User: This antibody Fv is designed against a phage tail assembly protein from Rhodomicrobium.

Target: MAAPAKETIYKLLVPVTFEGSERTEIKLRRVKARDIRDLEREDAGSAQTFFLISRLSGWPPEGVEEMDAADIEGVATIIEGFIGKKRPRR

Starting design: VH: EVKLVESGGGLVKPGGSLKLSCAASGFKGFSPGMSWIRQTPEKRLEWVATIYTSNGDTYYPDSVKGRFTISKDNARNTLYLQMSSLRSGDTALYYCTRSEGIFRIILVWGQGTTVTVSS VL: DVLMTQTPLSLPVSLGDQASISCRSSQSLLLSYGIQGLEWYLQKPGQSPKLLIYKASKRLSGVPDRFSGSGSGTDFTLKISRVEAEDLGVYYCFQNLEGPLTFGSGTKLEIK

Computed backbone of the complex, before any changes:
């Protein structure tokens, strides 16, 4: 079977516009150990989440800050999967 | 600045029902969800319910599944816990909590509201 | 379910002593990249619990450096290098790696 994808594409529920361009999807590269190391400099909680989304997508912080809350949750779920954290069972 | 205030606790007989409320104010930043966590008379902490604020998904341990329902009213910025078929083992101080970030750490706890289930 | 076992249940100390609290999980709390999904909370008398340490060893901003967390996998320790009166209360370890979310039984830190 093929090697793991280098990027994961998440289609936004709500498009985001920044730098004069509308974005309908966000591409996330795989997490590297240096991303987790550098995350330590951010305040715990939402700042760390926004840091990772910006870092993995290449989006500027202002673009990430305009994302719909449901899209933040969707992307965060992908990132949680990269680090092995699971949601509570239904 | 962020505050969670619970209400609605009281004395209830076994088999009874009760609805707890949690008024939220002063929110900042992303929050993947809010939860109810209870503290028993023996001082054990037990997770009771979680709702994810963005999509409304809910999660429960088996001990309360089918008896408790977590919900929210965005217009009133209020979280609820509807409890039914109450048992003596449900006697506890019920905390409303807010988790934050990718690690879902619990940064805010309310003061709690007491539920006593007694004959 | 992930069972969280804390010892001791009661820890009497004198002010200035070192204190050490153990938490053992029934399953590994190791996530990718060496992340340990273990948190420590303190409930001071008459107050709600508050987070001290997450990822087993990372202090929340504002937590004094006399608190240190360590451990990996299934065995974790919280140490207080010099106990102060404000440190008294009940300490809980917590995992949110896997549902149901579970707390340890608590360790009461109190003055002899």
């Amino acid at each position: 079977m093929a090697a793991p994808a280098k990027e994961t594409i998440y289609k936004l529920l709500v498009p985001v516009t920044f730098e004069g361009s509308e974005r309908t999807e966000i591409k996330l590269r795989r997490v590297k150990a240096r991303d987790i190391r550098d995350l330590e400099r951010e305040d715990a909680g939402s700042a760390q989440t926004f840091f990772l989304i910006s870092r993995l997508s290449g989006w500027p912080p202002e673009g990430v800050e305009e994302m719909d809350a449901a899209d933040i949750e969707g992307v965060a779920t992908i990132i949680e999967g990269f680090i092995g954290k699971k949601r509570p069972r239904r | 600045e962020v505050k969670l205030v619970e209400s609605g606790g009281g004395l209830v007989k076994p088999g009874g029902s009760l609805k707890l409320s949690c008024a939220a104010s002063g929110f900042k930043g992303f929050s993947p969800g809010m939860s109810w966590i209870r503290q028993t008379p023996e001082k054990r902490l037990e997770w009771v319910a979680t709702i994810y604020t963005s999509n409304g998904d809910t999660y429960y341990p088996d001990s309360v599944k089918g008896r408790f329902t977590i919900s929210k009213d965005n217009a009133r910025n209020t979280l609820y816990l509807q409890m039914s078929s109450l048992r003596s083992g449900d006697t506890a101080l019920y905390y409303c909590t807010r988790s934050e970030g990718i690690f879902r750490i619990i940064l805010v706890w309310g003061q709690g509201t007491t539920v006593t289930v007694s004959s | 379910d992930v069972l969280m076992t804390q010892t001791p249940l009661s820890l009497p100390v004198s002010l200035g002593d070192q204190a050490s609290i153990s938490c053992r999980s029934s399953q590994s709390l190791l996530l990718s990249y060496g992340i340990q999904g273990l948190e420590w909370y303190l409930q001071k008398p008459g107050q709600s619990p508050k987070l001290l340490i997450y990822k087993a060893s990372k202090r929340l901003s504002g937590v004094p450096d006399r608190f240190s967390g360590s451990g990996s996998g299934t065995d974790f320790t919280l140490k207080i290098s010099r106990v102060e009166a404000e440190d008294l209360g009940v300490y809980y370890c917590f995992q949110n790696l896997e549902g149901p979310l579970t707390f340890g039984s608590g360790t009461k830190l109190e003055i002899k």

How does it sit?

Expert: Every structure and binding outcome here is computed, and none is measured. Numbering runs sequentially along each chain.

Heavy-chain F30, in CDR-H1, and I102 and F103, in CDR-H3, rest against the target's helices. Light-chain Y33 and I35, in CDR-L1, cover a hydrophobic patch around target I36 and I83. Heavy-chain Y52 and Y59, in CDR-H2, lie along the target's basic tail, R87 to R90.

User: What is the verdict on the first round, heavy-chain F30→L with light-chain Y54→F/E98→Y?

Expert: Detrimental, by prediction. The leucine touches target S46 and F50 but gives up T49, I72 and E73. Light-chain framework position 54 loses its hydrogen bond to target Q48, and position 98, in CDR-L3, its salt bridge to target R89. Any of these losses could contribute.

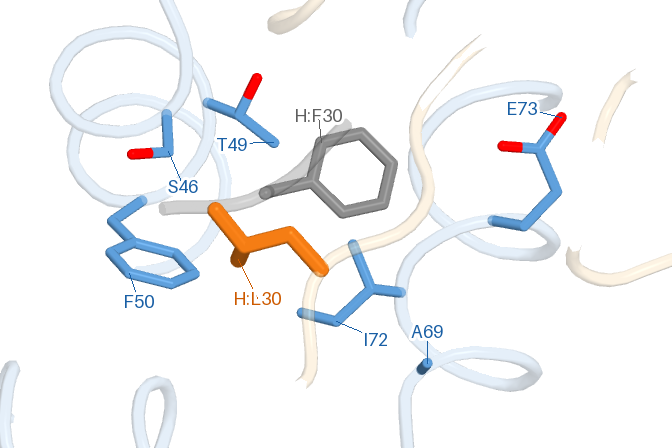
Heavy-chain F30→L, old side chain gray and new orange, with target S46, T49, F50, I72 and E73 in blue. In every panel, a dashed line is a polar contact in that particular model; only those that persist from model to model count as bonds in the text.

User: After light-chain S32→N/G99→A, does the binder attach better?

Expert: Yes, it is predicted to attach better, and becomes the current lead. Asparagine keeps serine's hydrogen bonds to the backbone of target F82 and I83. Alanine, in CDR-L3, settles against target P88, which glycine only grazes. Its methyl group may help, though neither replacement is tested alone.

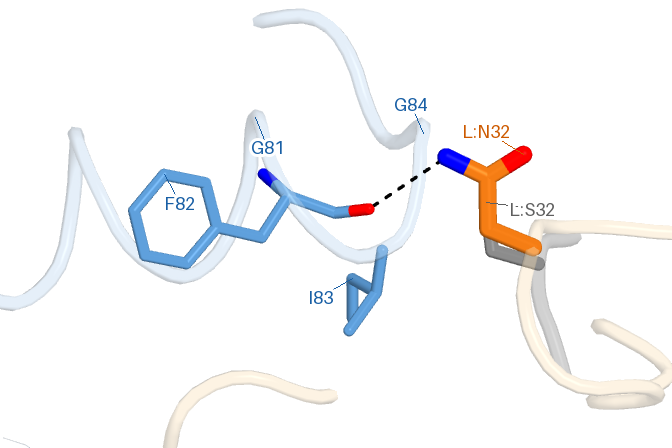
Light-chain S32→N beside target G81, F82, I83 and G84.

User: Rate heavy-chain Y52→L/R104→K with light-chain L31→T as positive, negative or null for affinity.

Expert: Negative, the prediction says. Leucine loses tyrosine's contact with target R87. Lysine, in CDR-H3, pairs only with target E80, whereas arginine's broader charged group also reaches E73. In CDR-L1, threonine gains a hydrogen bond to target I83, but light-chain N32 loses one.

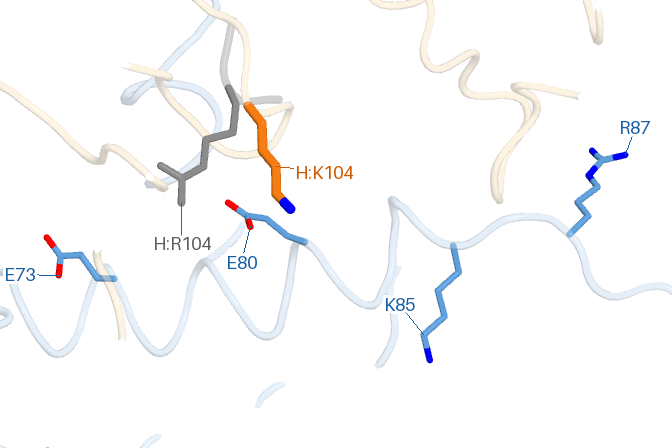
Heavy-chain R104→K among target E73, E80, K85 and R87.

User: Is heavy-chain S54→Y with light-chain L31→F tighter or looser than the current lead?

Expert: Looser, as modelled. The CDR-H2 tyrosine adds contacts with target A70, G74 and T77, while phenylalanine shifts from target G84 and K85 to I83. Heavy-chain E100 and F103 lose hydrogen bonds to target S46 and K85, so the added bulk may unsettle CDR-H3.

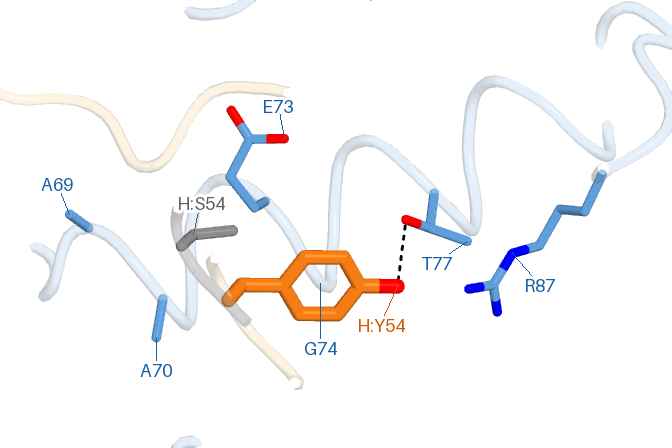
Heavy-chain S54→Y near target A70, E73, G74 and T77.

User: Is heavy-chain S31→R/D57→N with light-chain Y33→D worse at binding?

Expert: Yes, it is predicted to be worse. Arginine gains salt bridges from CDR-H1 to target E73 and E80, while asparagine, in CDR-H2, trades a salt bridge to target R90 for a hydrogen bond. Aspartate surrenders the ring's packing against target V31, I36 and I83, a greasy surface probably unsuited to a charge.

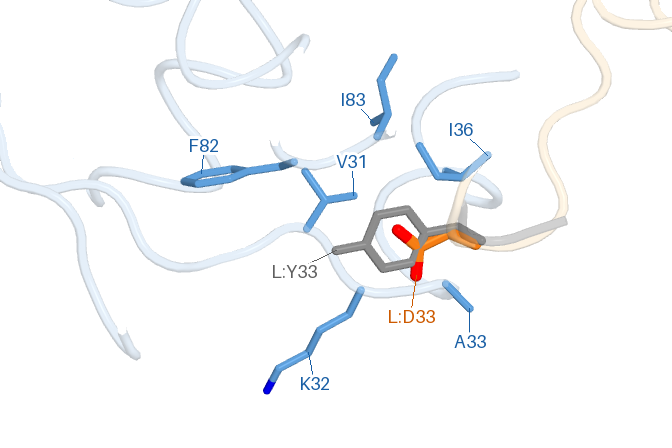
Light-chain Y33→D beside target V31, I36 and I83.

User: Consider light-chain Y33→N/L60→A/L97→A. Does it raise, lower or preserve binding?

Expert: It lowers predicted binding sharply. Asparagine retains target V31 but loses I36 and I83. Both leucines only skim the target, and light-chain A97 even gains a backbone hydrogen bond to target K86. The missing ring is again a suspect, although the leucines may support their own loops.

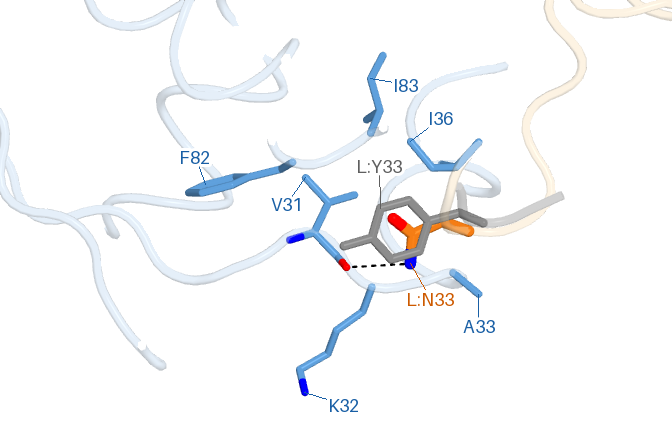
Light-chain Y33→N beside target V31, I36 and I83.

User: Verdict on heavy-chain R104→W with light-chain K58→S?

Expert: Beneficial in the prediction, so this becomes the current lead. Tryptophan gives up salt bridges to target E73 and E80, but hydrogen-bonds to E80 and lies against K85. A neutral ring may suit the nearby basic tail better than arginine. Serine, in CDR-L2, bonds to target E40's side chain instead of its backbone. Either replacement could carry the gain.

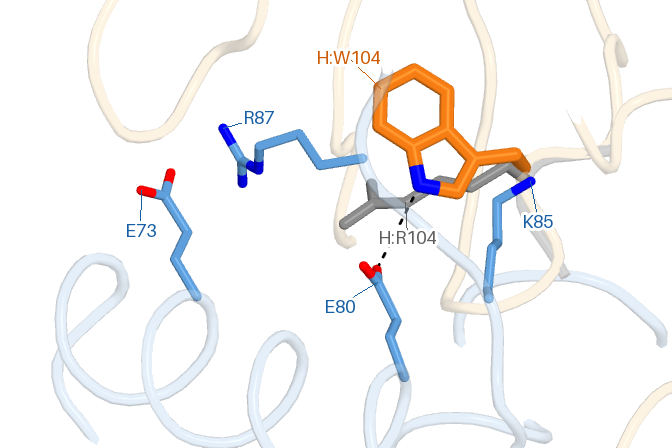
Heavy-chain R104→W among target E73, E80, K85 and R87.

User: Does the binder attach better after heavy-chain Y59→G/G101→E?

Expert: No, it is expected to attach far less well. Glycine removes the ring lying against target P88 and R89. Glutamate makes no firm contact and brings negative charge near target E80. Lost packing, repulsion or a strained CDR-H3 could each matter.

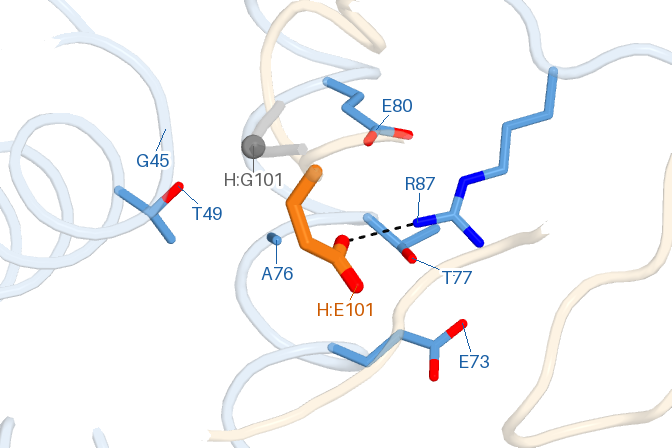
Heavy-chain G101→E near target G45, T49 and E80.

User: How does heavy-chain F30→Y with light-chain Y33→F/I35→M rate for affinity?

Expert: Positive, as computed, and all three carry forward into the current lead. Tyrosine keeps phenylalanine's contacts, and its hydroxyl adds hydrogen bonds to target E80 and R87. Light-chain F33 holds target V31 and I36 but releases I83, while light-chain M35 covers I36 as well as I83. Both the polar links and the rearranged packing plausibly help.

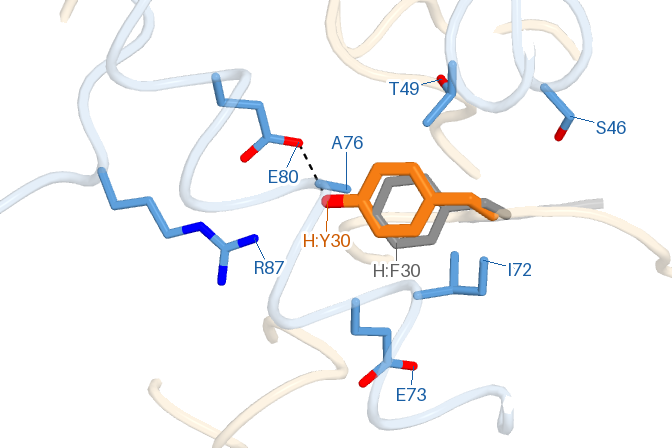
Heavy-chain F30→Y among target T49, I72, E73, A76, E80 and R87.

User: Is heavy-chain G29→M/Y52→Q tighter or looser than the current lead?

Expert: Looser, by prediction. Methionine rests against target S46, which glycine only brushes. Glutamine hydrogen-bonds to target R87 but loses tyrosine's contact with P88. That loss may count, or CDR-H1 may need glycine's flexibility.

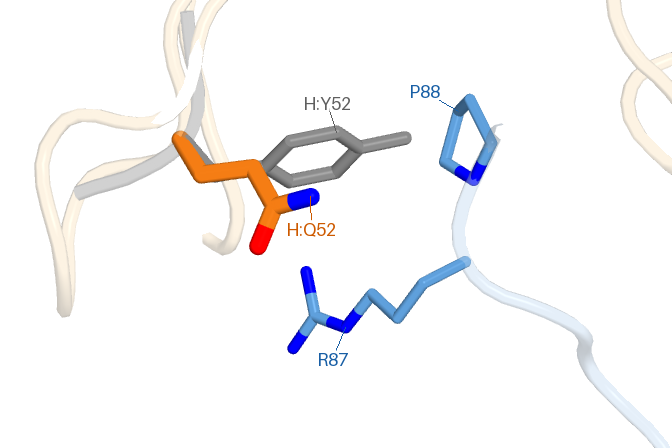
Heavy-chain Y52→Q beside target R87 and P88.

User: Is heavy-chain K28→S/T53→N worse at binding?

Expert: No, predicted binding is comparable, and the current lead stays. Both positions sit at the rim, grazing target S46 and E73 respectively before and after, which probably explains their tolerance.

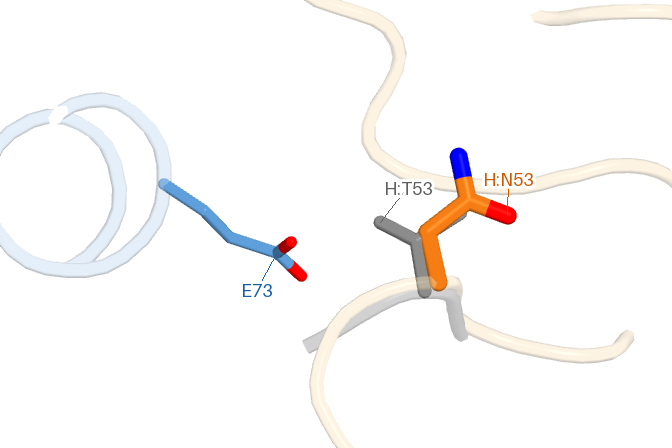
Heavy-chain T53→N near target E73.

User: Consider heavy-chain Y52→R/I102→T with light-chain S61→T. What happens to binding?

Expert: Modelled binding falls steeply. Arginine leaves target R87 and P88 to pair with E80, which loses its hydrogen bond from heavy-chain Y30. Heavy-chain T102, smaller and more polar than isoleucine, no longer reaches target I83. Light-chain T61 gains a hydrogen bond to target D43, but competition for E80 and poorer hydrophobic filling may outweigh it.

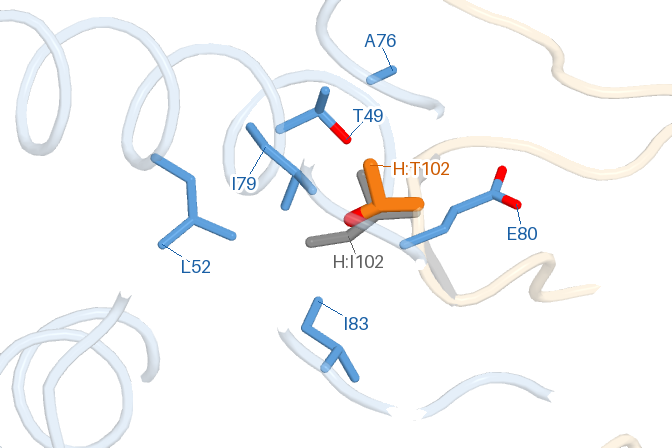
Heavy-chain I102→T among target T49, A76, I79, E80 and I83.

User: Verdict on heavy-chain Y52→L with light-chain L31→M?

Expert: Neutral in the prediction, so neither is kept. Leucine largely withdraws from target R87 and P88, while methionine keeps target K85 and exchanges G84 for I83. Heavy-chain W104 picks up target P88, perhaps compensating for the missing tyrosine.

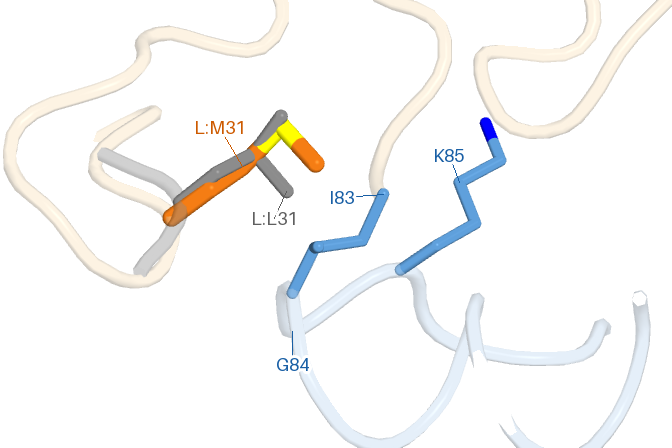
Light-chain L31→M beside target I83, G84 and K85.

User: After heavy-chain G29→D/T53→N with light-chain M35→L, does it attach better?

Expert: No, it is predicted to attach less well. Aspartate meets target S46, asparagine stays peripheral, and leucine keeps target I36 and I83. Elsewhere, heavy-chain Y59 loses its hydrogen bond to target P88, and heavy-chain I102 its contact with target I83. This is another setback involving heavy-chain G29, though the cause is not isolated.

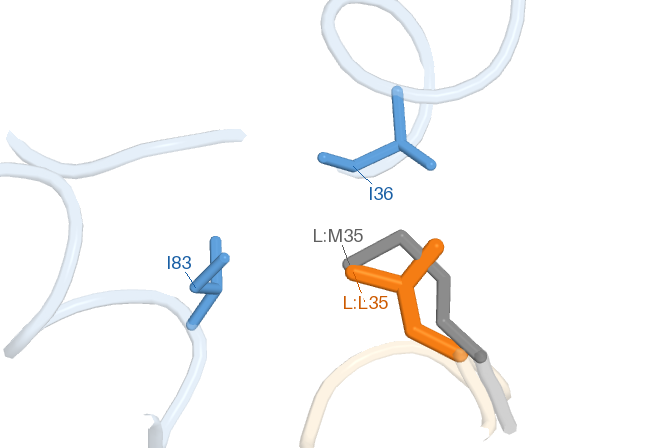
Light-chain M35→L beside target I36 and I83.

User: Rate heavy-chain T53→N with light-chain L31→M for affinity.

Expert: Null, as computed, leaving the current lead unchanged. Asparagine still only brushes target E73, and methionine keeps target K85 while dropping G84. Heavy-chain Y30 stops packing against target E80, as in the other neutral rounds, so that packing seems dispensable.

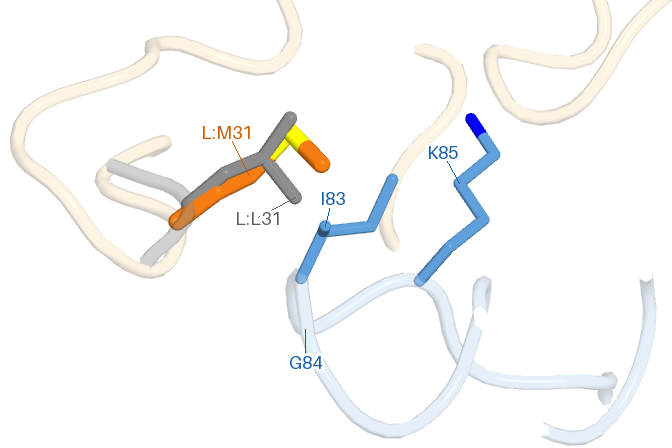
Light-chain L31→M near target I83, G84 and K85.

User: Is heavy-chain Y30→R/Y59→E with light-chain N32→Q tighter or looser?

Expert: Much looser, as modelled. Arginine abandons tyrosine's helix packing and its hydrogen bonds to target S46, E80 and R87. Glutamate keeps only target P88, forming no salt bridge despite the neighboring arginines. The longer glutamine loses the hydrogen bond to target F82. Three parts of the interface thus appear to weaken together.

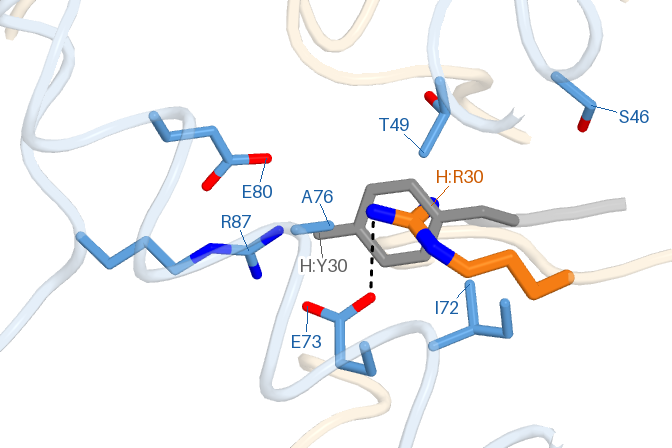
Heavy-chain Y30→R among target S46, T49, E73, E80 and R87.

User: Which design is best overall?

Expert: The one carrying heavy-chain F30→Y/R104→W and light-chain S32→N/Y33→F/I35→M/K58→S/G99→A, predicted to bind far better than the start.

Final design: VH: EVKLVESGGGLVKPGGSLKLSCAASGFKGYSPGMSWIRQTPEKRLEWVATIYTSNGDTYYPDSVKGRFTISKDNARNTLYLQMSSLRSGDTALYYCTRSEGIFWIILVWGQGTTVTVSS VL: DVLMTQTPLSLPVSLGDQASISCRSSQSLLLNFGMQGLEWYLQKPGQSPKLLIYKASSRLSGVPDRFSGSGSGTDFTLKISRVEAEDLGVYYCFQNLEAPLTFGSGTKLEIK

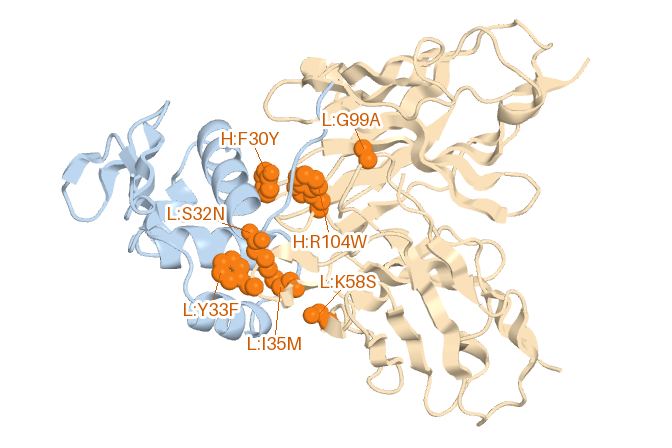
The final complex, target pale blue and binder pale orange, with side chains that differ from the start as orange spheres.

User: What does this target want from a binder?

Expert: Every round combines replacements, so individual preferences are inferences. Against the target's helices, the predictions favor hydrophobic heavy-chain I102 and F103, plus rings that hydrogen-bond to target E80, heavy-chain Y30 and W104. The target's V31, I36 and I83 patch suits an aromatic at light-chain 33 and methionine at 35, with light-chain N32 bonding to the adjacent backbone. Along the target's tail, they favor packing from heavy-chain Y59 and light-chain A99. Polar light-chain K55 and S58 serve target E40.

They disfavor small polar residues at light-chain 33 or heavy-chain 102, removing the rings at heavy-chain 30 and 59, and replacing heavy-chain G29 or G101. Heavy-chain 28 and 53 appear tolerant. Designs that gain salt bridges while surrendering hydrophobic packing are predicted to fare worse.